# Side-chain preferences of a minibinder against an AsnC family regulator

## The starting interface

The starting design was a 70-residue minibinder that laid one strand and two helices against its target, an AsnC family transcriptional regulator from Nitrososphaerota.

Target sequence: MVKSKLIKKFTIDVNDKELGYAVKSLTGINMDSKQRDVVIEELFKIPGVREISEVTGRFDILVIMFAKNLPEMHRLISEEIGKIQGIVSSESFIEMKRRKKQMPYMIDL

Starting binder sequence: MSDELSEEFEEFLASFEAMLEALEEAAEDEDIPSRYAAMPGPDGNTYYAWAGNSETFEEDAEEFFEELLS

Backbone model:
């Protein structure tokens, strides 16, 4: 089976380490096909949107976004993406960049 | 408490963060390289908490999406 549905067109040259972002998401979006260009244009206006890939399958596009913290990421998804005309549905994978390994011996006492 | 839009937002964020911490604890060992949990948000979207290797996050999430579609 083929998954050549990925179209990796847009890459934003932003070093996430220099921006201090701690939260990253991969958001899948389904949209009205008649509004595809408008939706993509609106998505790029959102601060923190890094890359948009046009794909096939469960979603029409995949969006990579960064934010400073989880409340901000949720706001971007629920408010900024949520207000874009033409978006039918979305699902988000959210990753937090945590410090490697907490030493559990020190936490509870 | 009423700073943002609603208490639903705060409750969701607290629950989501707790779920992420639980996932990170479960994935602290290297025997499970990636781990996902899903939580519905107050906006009707589904949010997935992911704990795993940050460098492979995008590929792991895309692979997960593709398995859901097949």
């Amino acid at each position: 089976m083929v998954k050549s549905k990925l179209i990796k067109k847009f890459t934003i040259d932003v070093n996430d380490k220099e921006l201090g972002y701690a939260v990253k998401s991969l958001t899948g979006i389904n949209m009205d096909s008649k509004q595809r260009d408008v939706v993509i244009e609106e998505l790029f206006k959102i601060p923190g949107v890094r890359e948009i890939s046009e794909v096939t399958g469960r979603f029409d596009i995949l969006v990579i976004m960064f934010a400073k913290n989880l409340p901000e990421m949720h706001r971007l998804i629920s408010e900024e993406i949520g207000k874009i005309q033409g978006i039918v549905s979305s699902e988000s994978f959210i990753e937090m960049k945590r410090r490697k390994k907490q030493m559990p011996y020190m936490i509870d006492l | 408490m009423s700073d943002e839009l609603s208490e639903e937002f705060e409750e969701f964020l607290a629950s989501f963060e707790a779920m992420l911490e639980a996932l990170e604890e479960a994935a602290e060992d290297e025997d499970i390289p990636s781990r996902y949990a899903a939580m519905p948000g107050p906006d009707g979207n589904t949010y997935y908490a992911w704990a795993g290797n940050s460098e492979t996050f995008e590929e792991d999430a895309e692979e997960f999406f593709e398995e859901l579609l097949s």

The binder's second strand paired with a target strand, with T46, Y48 and W50 making backbone hydrogen bonds to target S92 and I94. The first helix lay against target L70, P71, H74 and M96 and formed salt bridges with R98. The second covered a hydrophobic patch around target L26, L62 and F93 and ended beside R58.

All structures and effects on binding were computed, not measured, with each verdict reflecting how a structure prediction model rated the interface. Every variant was made from, and compared with, the best design so far, called the parent sequence. All mutations were in the binder.

## The paired strand and the end of the second helix

Variant 1 combined L13F, W50L and L69D and ranked far lower than the starting design. L13 had rested on target L70 and P71, W50 on E95, and L69 on G57 and R58. The variant could not be placed reliably on the target, so the loss could not be traced to any one site.

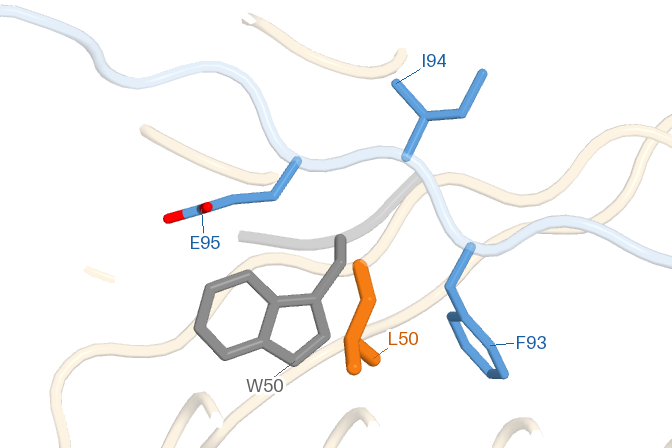
W50L near target F93, I94 and E95, overlaid on the parent pose, with the old side chain gray, the new one orange and target residues blue. Here and below, any dashes link polar atoms that lie close in one sampled model; some don't hold up in repeat predictions, and the text doesn't count them.

Variant 2, carrying N45D and L68E, was expected to be a much weaker binder. N45 had hydrogen-bonded to target S90, and L68 had leaned against target R58. No dependable binding mode emerged; adding charge to an already acidic binder may have made these positions costly to bury.

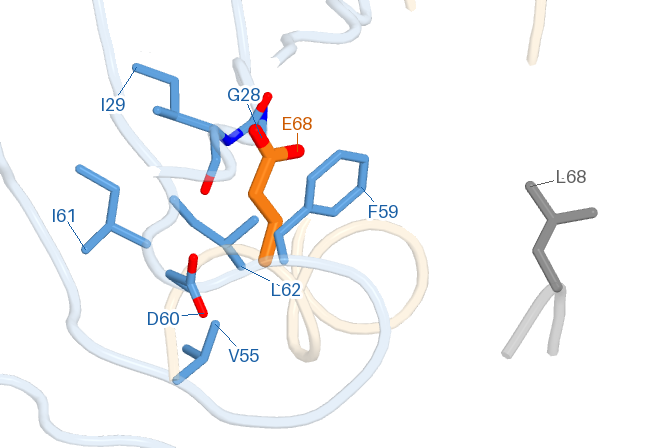
L68E overlaid on the parent pose, near target F59, D60 and L62.

Variant 3 introduced Y47Q, Y48D and L68D and was far inferior by the score. Y47 had contacted target H74, I77 and I94, while Y48 lay over target E91 and F93. The new arrangement was uncertain, but the mutations plausibly stripped away aromatic packing, put an acid beside E91 and altered the contact with R58.

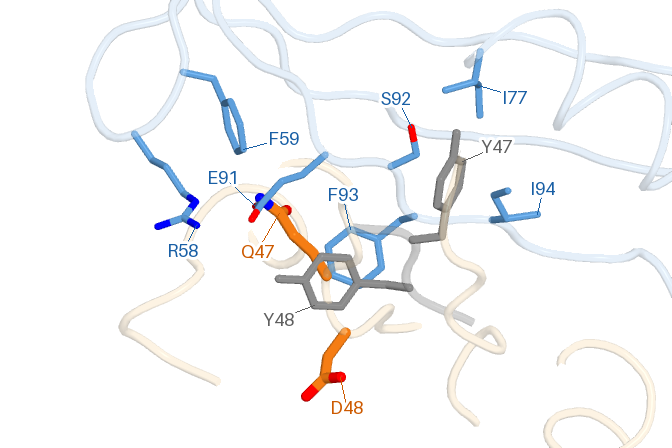
Y47Q and Y48D overlaid on the parent pose, with target I77, E91, F93 and I94.

With Y47H and Y48I, variant 4 also ranked far lower and lacked a trustworthy pose. Only the tyrosines had changed, so at least one appeared important. Isoleucine generally suits a strand, which suggested that the broad rings supplied something beyond backbone pairing.

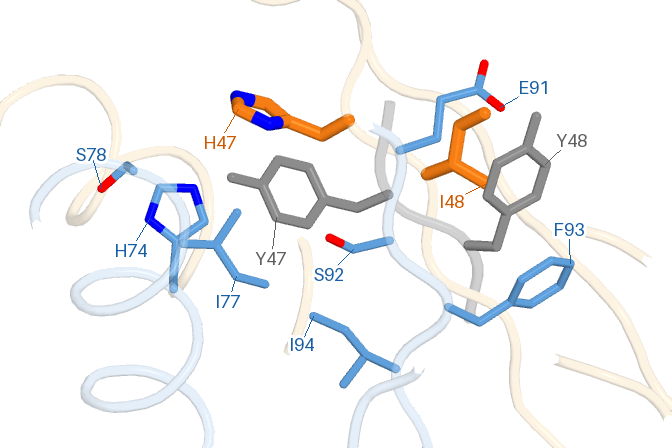
Y47H and Y48I overlaid on the parent pose, with target H74, I77, E91 and F93.

## The first helix against target L70 and H74

Variant 5 paired F12S with L20Y and was expected to be a far weaker binder. F12 had lain against target H74, and L20 against target M96. The complex was not predicted with confidence; lost packing at the serine and crowding by the tyrosine were both possible causes.

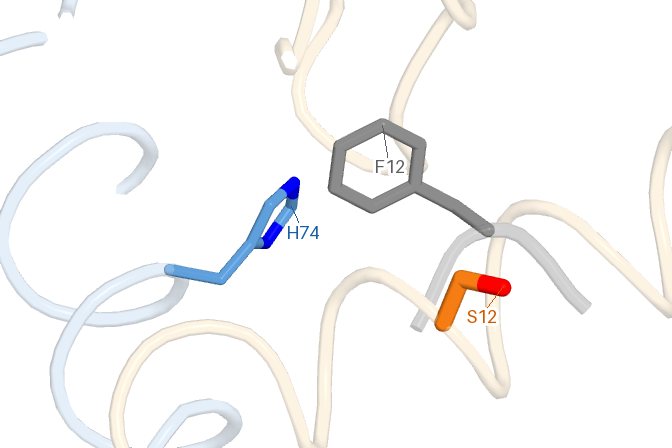
F12S overlaid on the parent pose beside target H74.

Variant 6, with F9E and E66R, ranked higher. F9 had rested on target H74, which E9 only grazed. E66 had lacked a steady partner and R66 merely brushed target S4, while binder E62 gained contact with target L26. These small changes did not clearly explain the gain, although the ring at position 9 was evidently dispensable. This variant became the parent sequence.

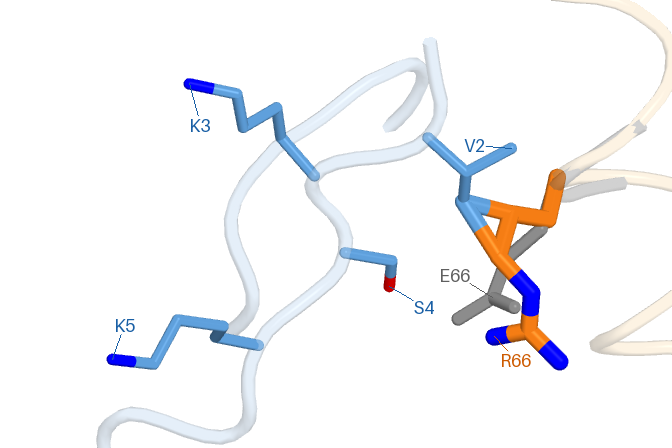
E66R beside target V2, K3, S4 and K5.

Variant 7 added F16L and T56Y and was superior by the score. F16 had reached target L70 and I94, whereas L16 met only L70. Binder E17 now touched L70 as well, and binder L20 gained L70 and I94, suggesting that the smaller side chain let the helix settle more closely. Position 56 had no persistent target contact before or after, but its contribution could not be separated. Both mutations were carried forward.

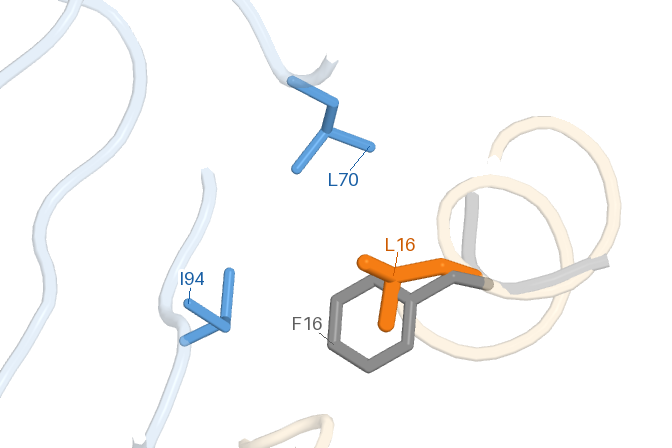
F16L with target L70 and I94.

## The patch around target F93 and the flanking helices

Variant 8 combined L13F and F65W and ranked far below the parent sequence. L13 had fitted against target L70, P71 and H74, and F65 among target L26, G28, F59, L62, E91 and F93. Enlarging both may have overcrowded the interface, though no reliable pose was available to show it.

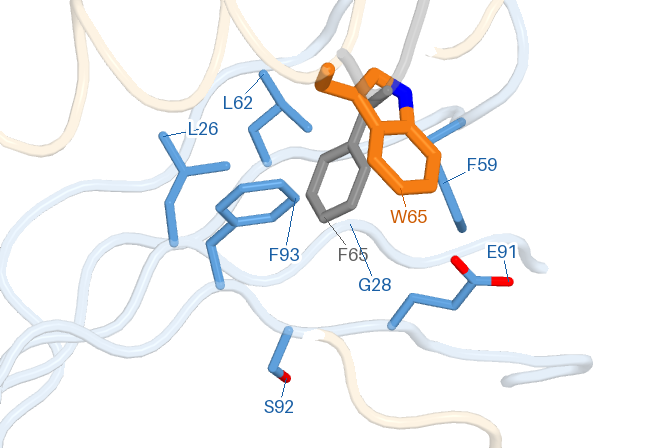
F65W overlaid on the parent pose, among target L26, F59, L62 and F93.

Variant 9, carrying F65W and S70Q, was expected to be a weaker binder. W65 lay against target R58 and F59, giving up the phenylalanine's hold on L26, L62 and F93, and binder E58 lost its packing against target K24. Position 70 remained without a steady partner. The larger ring seemed poorly seated in this setting.

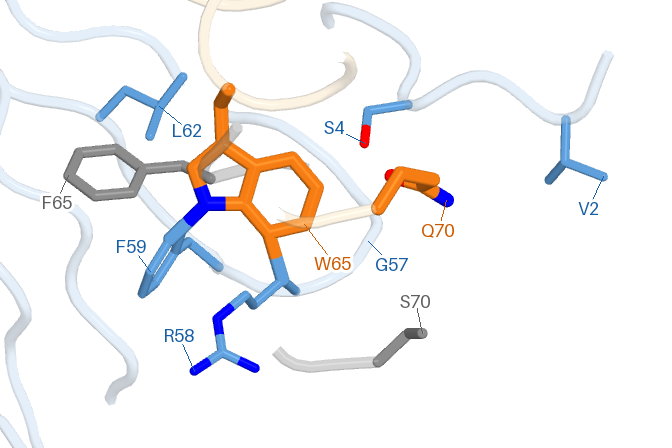
F65W and S70Q with target R58, F59 and L62, the parent binder overlaid on the variant's pose.

In variant 10, L20A and F65W gave a design far inferior by the score. This time W65 kept the phenylalanine's contacts and added a hydrogen bond to target E91. However, L20 had spanned target L70, I94 and M96, while A20 scarcely reached M96. Binder E17 and E58 also lost target L70 and L26, respectively. The missing leucine bulk was the likelier cause.

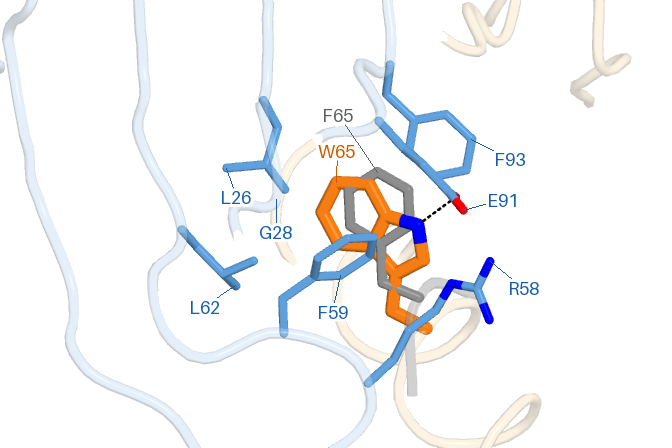
F65W among target L26, R58, F59, E91 and F93.

Variant 11 brought together W50L, F65W and S70Q and ranked far lower. L50 kept the backbone bond to target I94 and contact with F93 but lost E95, while W65 touched target L26, L62 and F93. The binder shifted, its Y36 and F57 leaving F93 as L68 arrived there. Only W50L distinguished this design from variant 9, whose decline was milder, so the broad W50 ring probably helped hold the binder in place.

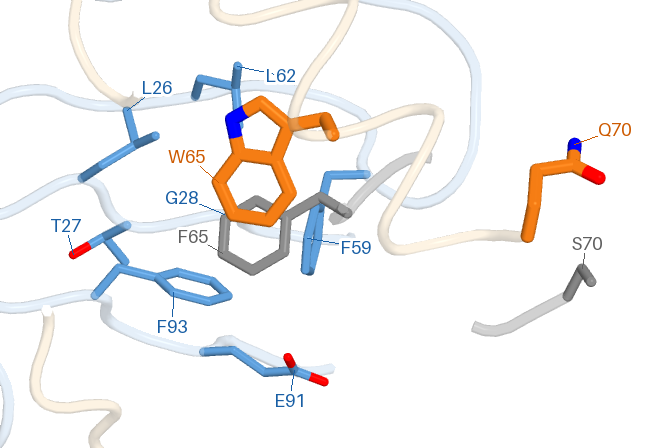
F65W and S70Q with target L26, L62 and F93.

Variant 12, with L13W, E25W and F57M, was expected to be a much weaker binder. E25 had made no lasting contact, but F57 had spanned target K24, S25, L26, F93, I94 and E95. No convincing placement was found. Losing that ring, or forcing tryptophan into the site of L13 near target P71, could have been responsible.

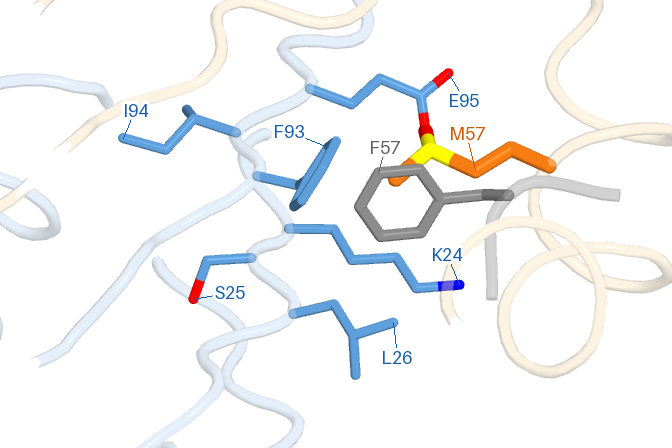
F57M with target K24, L26, F93 and E95.

Variant 13 combined F64A, F65W and L69D and ranked far higher. A64 still touched target F93. W65 contacted target L26, R58, F59, E91 and F93 and hydrogen-bonded to E91, which a phenylalanine side chain cannot do. D69 kept the leucine's contact with target R58 and added a salt bridge. Some packing by binder D43 and E58 was lost. The alanine may have made room for the tryptophan while the aspartate secured the helix end, but no mutation was tested alone, and both F65W and L69D had appeared in lower-ranked designs. All three entered the parent sequence.

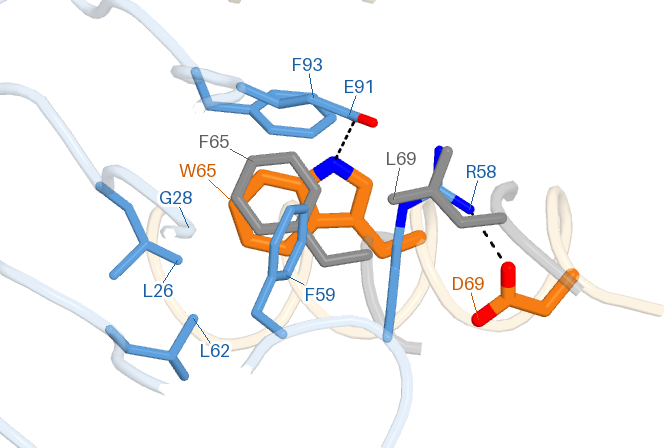
F65W and L69D with target L26, R58, E91 and F93.

## The rim of the interface

Variant 14, carrying D3R and L16I, ranked about level with the parent sequence and was not retained. I16 met target L70 just as leucine had. R3 formed a salt bridge with target E79 where D3 had no regular partner, and binder E9 gained a hydrogen bond to target H74. Such peripheral polar contacts may have added little because water competes for them.

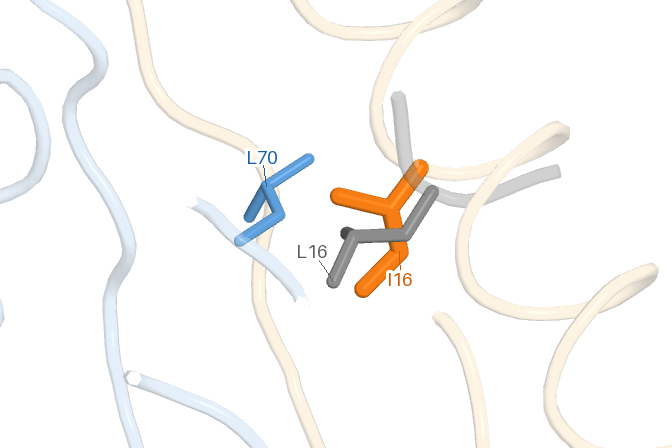
L16I beside target L70.

Variant 15 introduced E17W, A61M and E62D and was far inferior by the score. W17 kept target M96 and added L70 and Y105, and M61 reached target L26 as well as F93. D62, however, lost target L62, and binder W65 gained L62 while losing its packing and hydrogen bond with target E91. The methionine may have displaced the tryptophan, at a cost the added contacts did not repay.

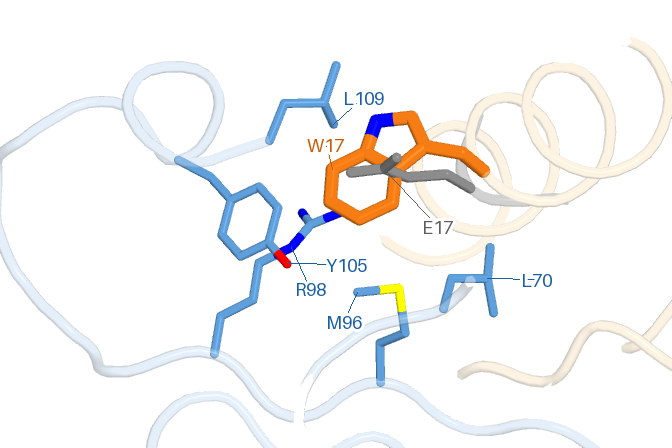
E17W with target L70, M96, R98 and Y105.

Variant 16, with E17D, S54D and F57L, was expected to be a far weaker binder. E17 had touched target M96, S54 had hydrogen-bonded to target E95, and F57 had bridged the strands bearing target L26 and F93. The resulting pose was unreliable, but repulsion between D54 and E95 and loss of the aromatic ring were both plausible causes.

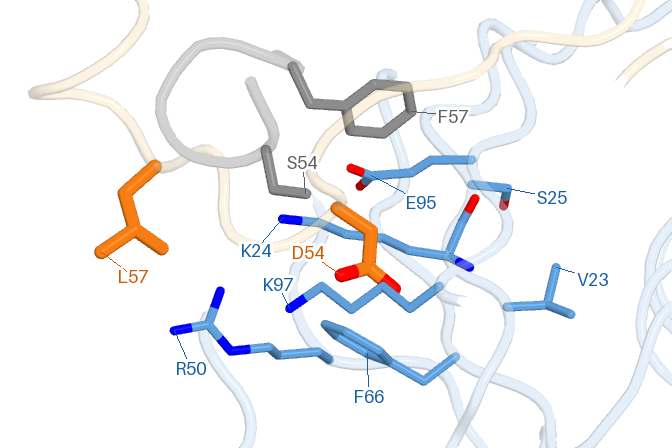
F57L and S54D overlaid on the parent pose, near target K24, S25 and E95.

## The interface as a whole

The best design was variant 13, which carried F9E, F16L, T56Y, F64A, F65W, E66R and L69D. It ranked far higher than the starting design, and its interface was predicted with confidence.

Final binder sequence: MSDELSEEEEEFLASLEAMLEALEEAAEDEDIPSRYAAMPGPDGNTYYAWAGNSEYFEEDAEEAWRELDS

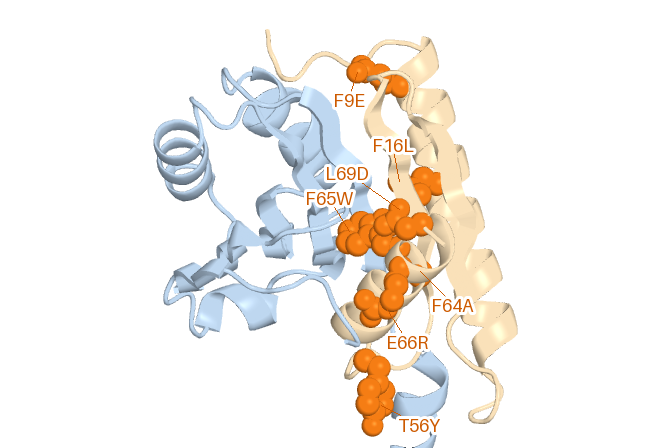
The final complex, with the target pale blue, the binder pale orange and side chains that differ from the start as orange spheres.

Against this target, the predictions favored a binder strand paired with target S92 and I94, with aromatic side chains at binder Y47, Y48, W50 and F57 and neutral hydrogen-bonding residues at N45 and S54. Facing target L70 and its neighbors, they favored medium aliphatic side chains: leucine at binder positions 13 and 20, and leucine or isoleucine at 16. On the second helix, they preferred a small residue at 61 and the combination of A64, W65 bonded to target E91, and D69 paired with target R58.

The changes to avoid, inferred mostly from combined mutations, were replacing those aromatic anchors, enlarging position 13, markedly resizing position 20, placing acids at 45, 54 or 68, and introducing W65 without its accompanying mutations at 64 and 69.